Nanobody design against FlgN

The target is flagellar protein FlgN from Planococcaceae: MSEQGTTMLHYMSELLDVAQKKQQAIVNREVTELDLLNKQEITLLKQLSQFERQSLTEVSEDVGSELVRYQLALREQLKVNEELLRDALQFTQHMLSQLTEQNDSPGYQPRQAQVQSRPMAFDHKA

The starting nanobody, numbered sequentially like the target, is: QVQLQESGGGLVQAGGSLRLSCAASGNILGILSSGWYRQAPGKEREFVAAIYVLGETDYADSVKGRFTISRDNAKNTVYLQMNSLKPEDTAVYYCASLLLAYWGQGTQVTVSS

The two are predicted to dock like this:
Amino acid sequence: MSEQGTTMLHYMSELLDVAQKKQQAIVNREVTELDLLNKQEITLLKQLSQFERQSLTEVSEDVGSELVRYQLALREQLKVNEELLRDALQFTQHMLSQLTEQNDSPGYQPRQAQVQSRPMAFDHKA
Amino acid sequence: QVQLQESGGGLVQAGGSLRLSCAASGNILGILSSGWYRQAPGKEREFVAAIYVLGETDYADSVKGRFTISRDNAKNTVYLQMNSLKPEDTAVYYCASLLLAYWGQGTQVTVSS
């Protein structure tokens, strides 16, 4: 197994671990932990990108199959995490609209009721 | 299991344009880097362009300014826009992913003078 293949498997494994921990942080509403995990994820992605740019060599079919497994698992985990965040946002927006409706004042915008959380770093269009 | 499928090749006159597409089964293109390589008859396969996990790109010197690699993660597709084509660009173009572990079947690009 090439050293390059082993390093790539390590990065994919770390990304999957972080993504799994992010699911728990979202479910448990641990905002500080989620922020830390987002920073760790960005750091890992930068390291992976830099390594890929420096180390383009052909890997064996065995390493390739393992990379596919990790990539598919990571994609599914990220999809779950995105759905959980989308549901949480929709619930918050629904509750805000109900509070605005009950105030019976179309010109009033309750700025203090706006939840200001950092959006996920992911771009849906990329 | 993993399959990459190129399309968009063909015959074009010098100065023309083509856009190649690479579609992958299993949603593999959006996380790891992908690239385009080409091979003319009797020559070694050569690097053309790569797009990395964060969207950074690299190009072979021979195609800089004429070719553009891009990715659409929603469609799980990587593109190579080829402009100002020259006869020397004639080759079979291959899409590759996952540190060159997987390759497409190739699509022929022929540029006539």

All structures and binding effects here come from computation, and none has been tested experimentally.

The first candidate, Tyr52→Leu in the nanobody's CDR2, is predicted to impair binding severely. Tyrosine rests against the target's Glu52 and Arg53, whereas the leucine variant cannot be placed reliably. A flat ring may cover these long, charged side chains better than a branched group does. The starting sequence remains the working design.

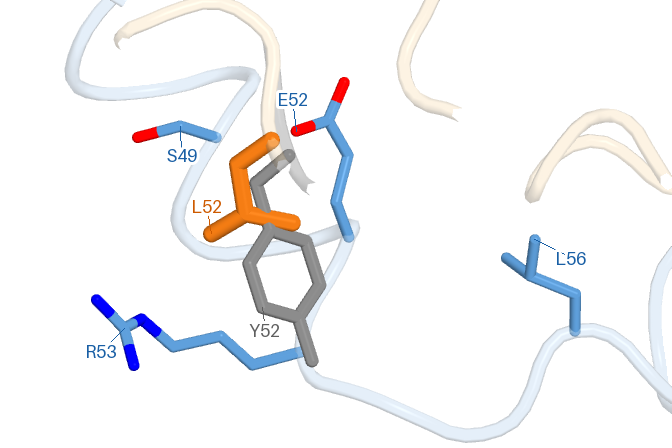
Tyr52→Leu is shown with the old side chain gray, the new one orange, and the target's Ser49, Glu52, Arg53 and Leu56 blue. Only one of the repeated predictions is pictured each time, with dashes for its possible hydrogen bonds; some don't hold up in repeat predictions, and the text doesn't count them.

Combining Leu32→Val in CDR1 with Leu54→Asp and Asp58→Met in CDR2 is predicted to impair binding greatly. Originally, Leu32 touches the target's Met12 and Leu48, Leu54 meets its Leu45, Lys46 and Ser49, and Asp58 forms a salt bridge with its Arg53. No dependable pose emerges, and the blame cannot be divided among the shorter side chain, the added charge and the removed charge.

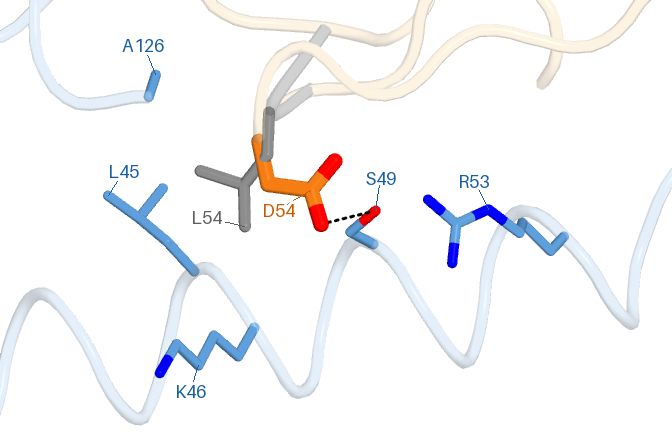
Leu54→Asp is shown with the target's Leu45, Lys46, Ser49 and Arg53.

Tyr52→Arg is also predicted to impair binding sharply, leaving the complex uncertain. Arginine could in principle pair with the target's Glu52, but it replaces the ring with a flexible, positive group that the neighboring Arg53 may repel.

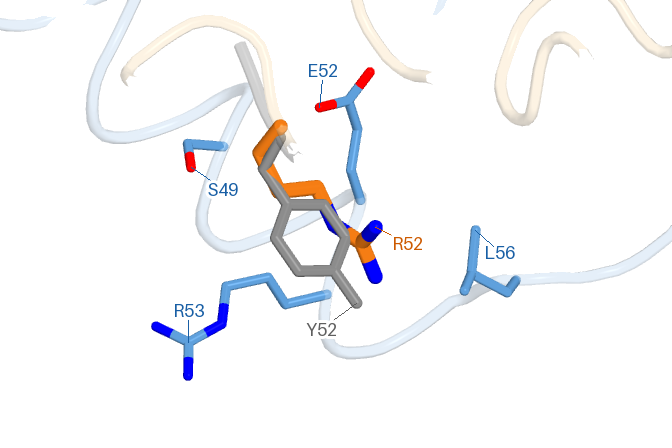
Tyr52→Arg is overlaid on the earlier pose near the target's Glu52 and Arg53.

With Leu32→His, binding is predicted to be heavily impaired. Leucine nestles against the target's Met12 and Leu48, while histidine yields no credible arrangement. This nonpolar patch probably offers little to satisfy a polar ring.

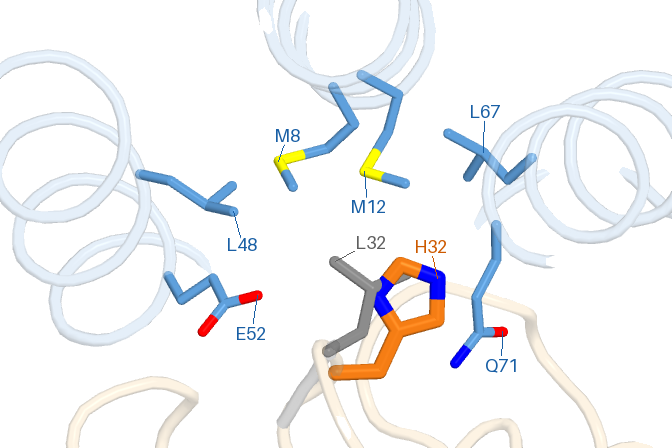
Leu32→His is shown with the target's Met8, Met12, Leu48 and Leu67.

Leu98→Ile in CDR3 is predicted to improve binding. Isoleucine keeps leucine's contact with the target's Val68 and adds Leu67, suggesting that branching nearer the backbone suits this helix surface. In CDR1, Leu32 also reaches the target's Leu67, and the backbones of Leu29 and Leu32 gain hydrogen bonds to its Arg75 and Gln71, respectively. Although the nanobody's Glu56 loses its salt bridge to the target's Arg53, this becomes the working design.

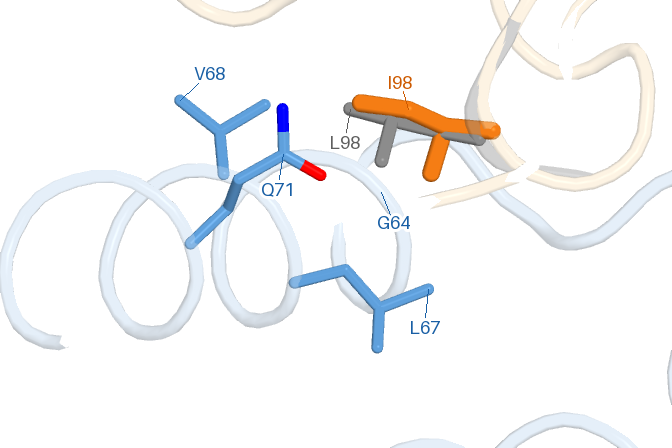
Leu98→Ile is shown with the target's Gly64, Leu67, Val68 and Gln71.

A large impairment of binding is predicted for Ser33→His in CDR1. Serine hydrogen-bonds to the target's Glu52 through both backbone and side chain. The histidine variant has no trustworthy pose, perhaps because its ring is too bulky for that close approach.

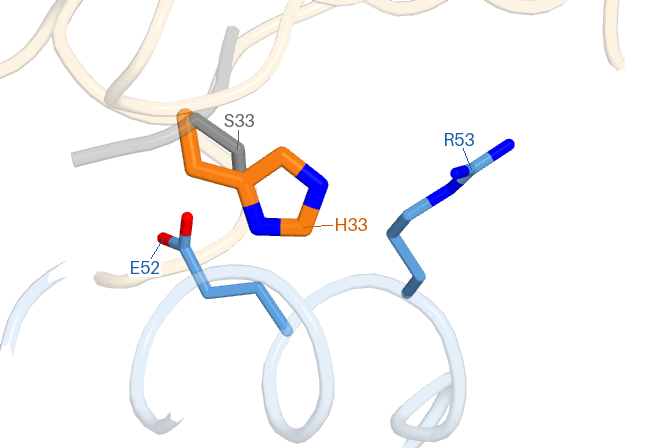
Ser33→His is overlaid on the earlier pose beside the target's Glu52 and Arg53.

Gly30→Leu, also in CDR1, is predicted to impair binding. Both residues merely graze the target's Gln71. The Glu56 salt bridge returns and the nanobody's Trp103 meets the target's Glu58, but CDR1 loses its recently gained backbone hydrogen bonds and Leu32's contact with the target's Leu48. Glycine may permit a loop shape that leucine disfavors.

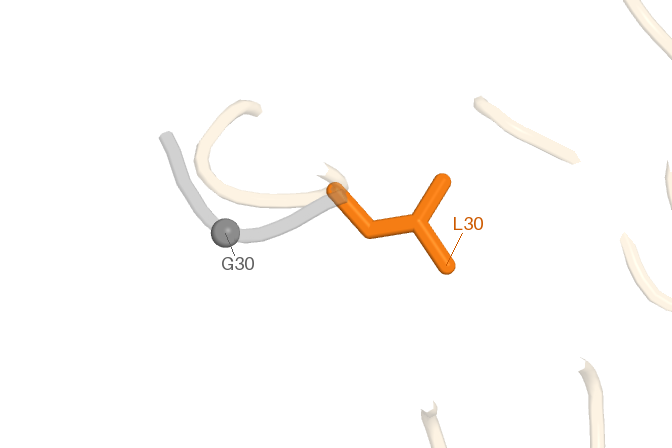
Gly30→Leu is shown with the old binder overlaid on the new pose and no target residue close enough to draw.

Together, Leu29→Tyr, Leu32→Gln and Ile98→Phe are predicted to impair binding drastically. In the working design, Leu29's backbone bonds to the target's Arg75, while Leu32 and Ile98 share its Leu67. The candidate's placement is unresolved. Polarity at 32 or bulk at 98 could disrupt this hydrophobic cluster, but neither is isolated here.

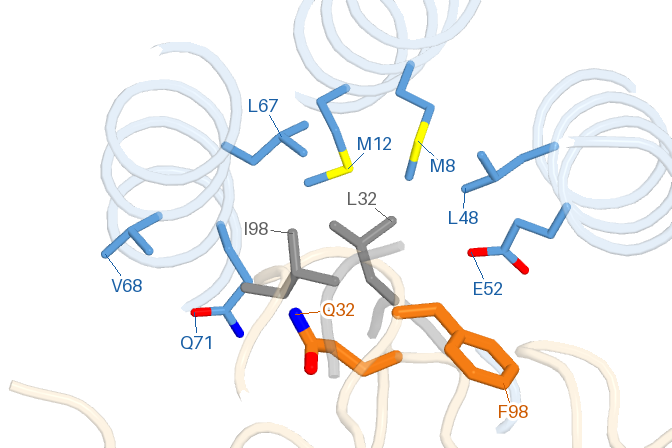
Ile98→Phe and Leu32→Gln are shown with the target's Met12, Leu48, Leu67 and Val68.

For Val53→Phe in CDR2, the prediction is impaired binding. Valine sits against the target's Leu48 and Ser49, but phenylalanine makes no lasting contact, and the adjacent Leu54 loses the target's Lys46. The larger ring apparently fails to fit where valine does.

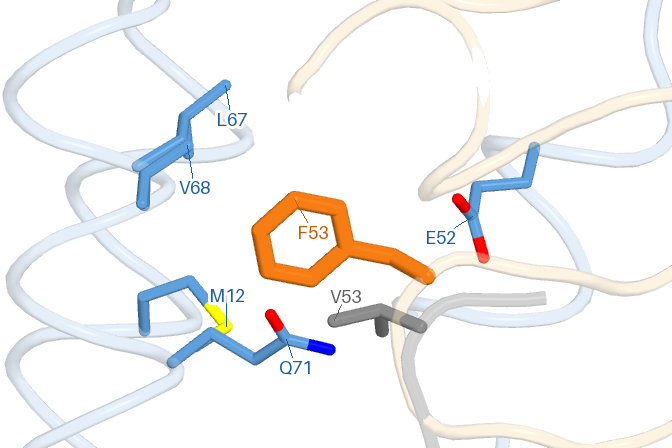
Val53→Phe is shown near the target's Met12, Glu52, Leu67 and Gln71, with the old binder overlaid on the new pose.

Shortening a CDR3 side chain with Leu100→Val is predicted to impair binding. The residue trades the target's Glu58 for Gly64 and Leu67. Meanwhile, Leu32 gains packing on the target's Gln71 but leaves Leu48, and Leu29's hydrogen bond disappears. The new contacts seem not to repay those losses.

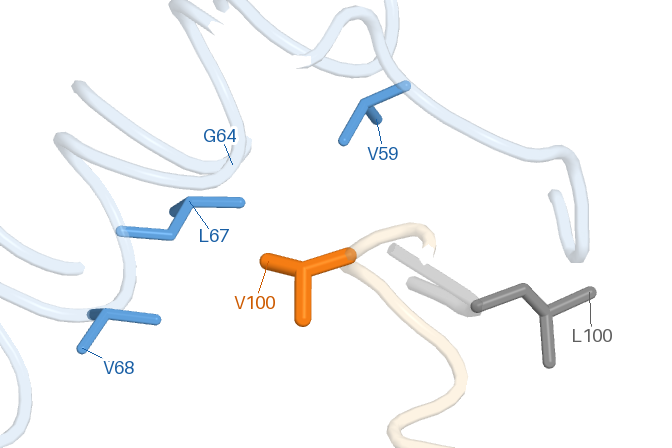
Leu100→Val is shown near the target's Val59, Gly64 and Leu67, with the old binder overlaid on the new pose.

Tyr52→Asp is predicted to impair binding profoundly, with no convincing complex. Aspartate might attract the target's Arg53, but it also brings negative charge toward its Glu52. Since neutral leucine and positive arginine fare poorly too, loss of the ring is the simplest shared explanation.

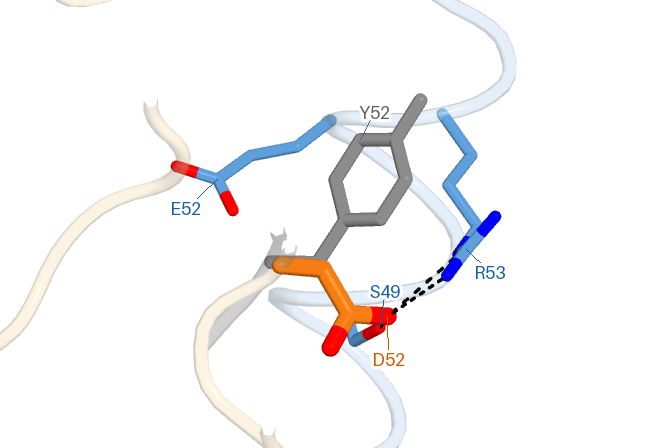
Tyr52→Asp is shown with the target's Ser49, Glu52 and Arg53.

The combination of Ile28→Pro, Tyr52→Phe and Leu99→Gly is predicted to improve binding. In CDR1, proline retains the backbone hydrogen bond to the target's Gln71 and exchanges Val68 for Leu72 and Arg75. Phenylalanine preserves tyrosine's contacts, suggesting that the hydroxyl is dispensable. In CDR3, glycine gives up leucine's packing on the target's Met8 and Val59 but makes a backbone-to-backbone hydrogen bond with Val59. No mutation can be credited alone, and all three enter the working design.

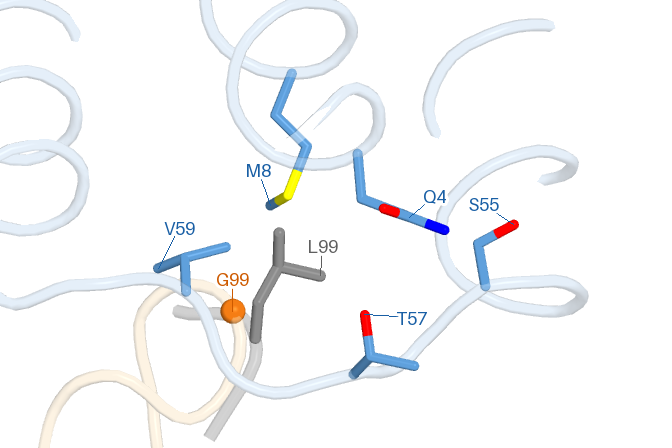
Leu99→Gly is shown with the target's Met8, Thr57 and Val59.

Asn27→Thr in CDR1 is predicted to improve binding substantially. Like asparagine, threonine touches the target's Val68, but it adds a hydrogen bond to Gln71. Its methyl and hydroxyl groups plausibly suit this pairing of nonpolar and polar neighbors. Pro28 now also rests on the target's Gln71, and Val53 reaches its Leu45. The mutation is carried forward.

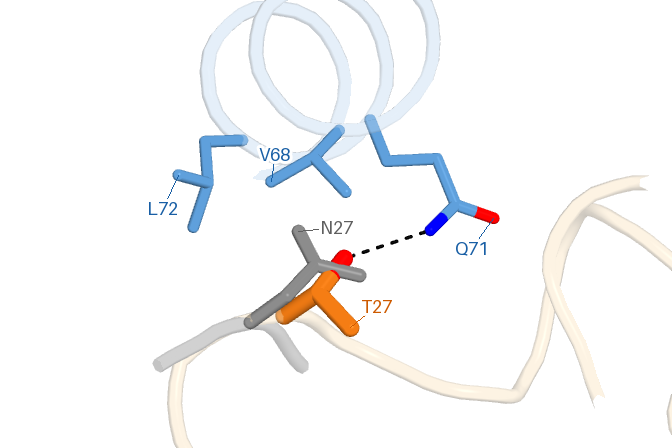
Asn27→Thr is shown with the target's Val68, Gln71 and Leu72.

Rewriting CDR3 with Ile98→Asn, Gly99→Leu and Leu100→Gly is predicted to impair binding. Asn98 abandons the target's Leu67 and Val68 and hydrogen-bonds to Gln71. Leu99 keeps the backbone bond to the target's Val59 and adds packing on Met8, Glu52 and Val59, while Gly100 largely surrenders Thr57 and Glu58. The nanobody shifts, and despite gains that include a salt bridge from its Arg45 to the target's Glu58, Thr27, Pro28 and Leu32 all lose their hydrogen bonds to Gln71. That probably outweighs the new contacts.

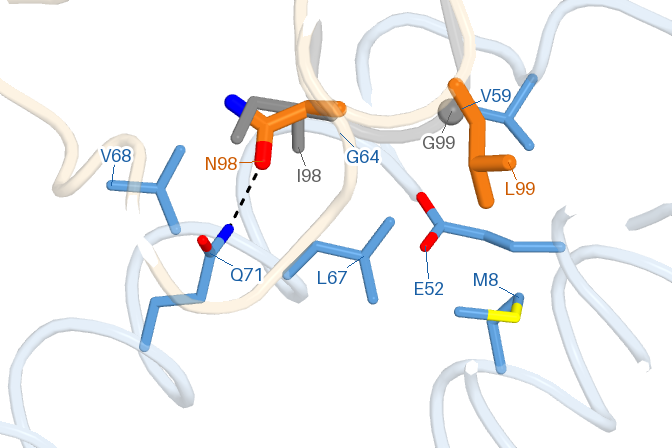
Gly99→Leu and Ile98→Asn are shown with the target's Met8, Val59, Leu67 and Gln71.

Binding is predicted to be greatly impaired by Gly30→Arg, Leu54→Val and Thr57→Phe together. Beforehand, Gly30 has no stable target contact, Leu54 lies against the target's Leu45 and Lys46, and Thr57 in CDR2 only brushes its Arg53. Without a reliable new pose, the contacts cannot explain the result, though replacing Gly30 may again disturb CDR1.

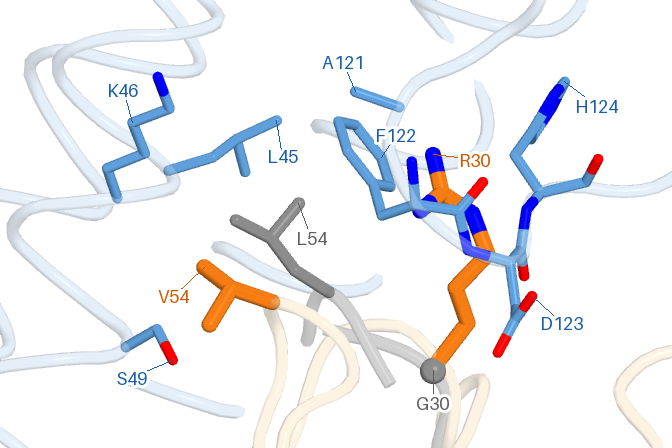
Leu54→Val and Gly30→Arg are overlaid on the earlier pose near the target's Leu45, Lys46, Ser49 and Phe122.

A candidate carrying Pro28→Ser, Leu54→Phe and Asp58→Glu is predicted to impair binding. Serine keeps the backbone bond to the target's Gln71 and contact with Arg75, but loses packing on Gln71 and Leu72. Phe54 meets the same partners as leucine. The nanobody's Glu58 touches the target's Arg53 without aspartate's salt bridge, although its Arg45 gains one with the target's own Glu58. Either loss could contribute.

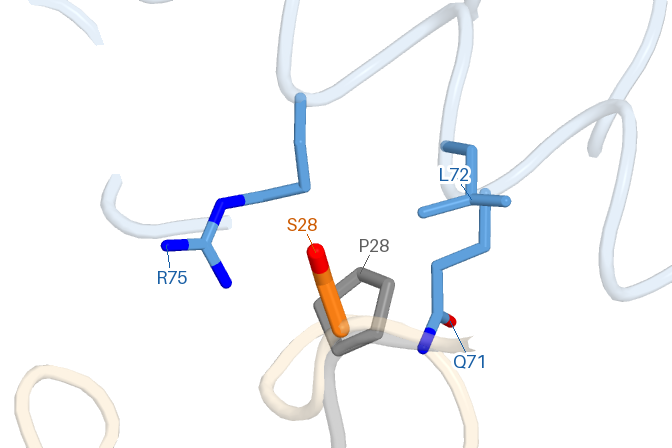
Pro28→Ser is shown with the target's Gln71, Leu72 and Arg75.

The best design carries Asn27→Thr, Ile28→Pro, Tyr52→Phe, Leu98→Ile and Leu99→Gly. It has a confidently modeled interface and is predicted to improve binding greatly over the start. Its sequence is: QVQLQESGGGLVQAGGSLRLSCAASGTPLGILSSGWYRQAPGKEREFVAAIFVLGETDYADSVKGRFTISRDNAKNTVYLQMNSLKPEDTAVYYCASIGLAYWGQGTQVTVSS

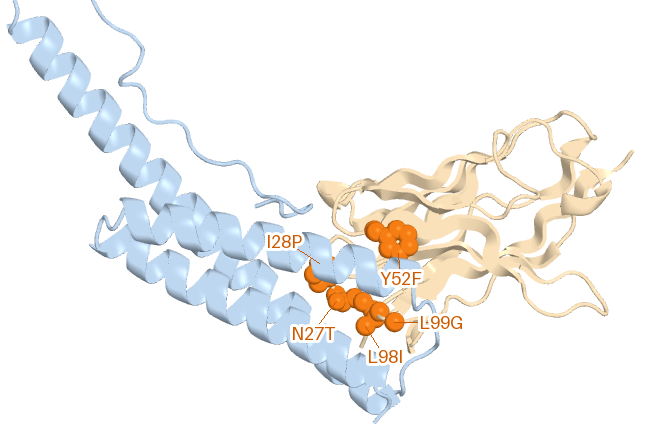
The final complex shows the target in pale blue, the nanobody in pale orange and the mutated side chains as orange spheres.

Against FlgN, the predictions favor a CDR1 that hydrogen-bonds to the target's Gln71 through Thr27 and the backbones of Pro28 and Leu32. They favor aliphatic side chains, Leu32 and Ile98, on the patch formed by the target's Met12, Leu48, Leu67 and Val68. The target's Glu52 and Arg53 are best met by a small hydrogen-bonding serine at nanobody position 33, an aromatic ring at 52 and, less certainly, aspartate at 58. Val53 and Leu54 cover the target's Leu45, while CDR3 pairs its backbone at 99 with the target's Val59 and rests Leu100 on Thr57 and Glu58. The predictions discourage polar residues at nanobody position 32, bulk at 30, 33 or 53, loss of the ring at 52, shortening at 100, and new contacts that come at the expense of CDR1's hydrogen bonds.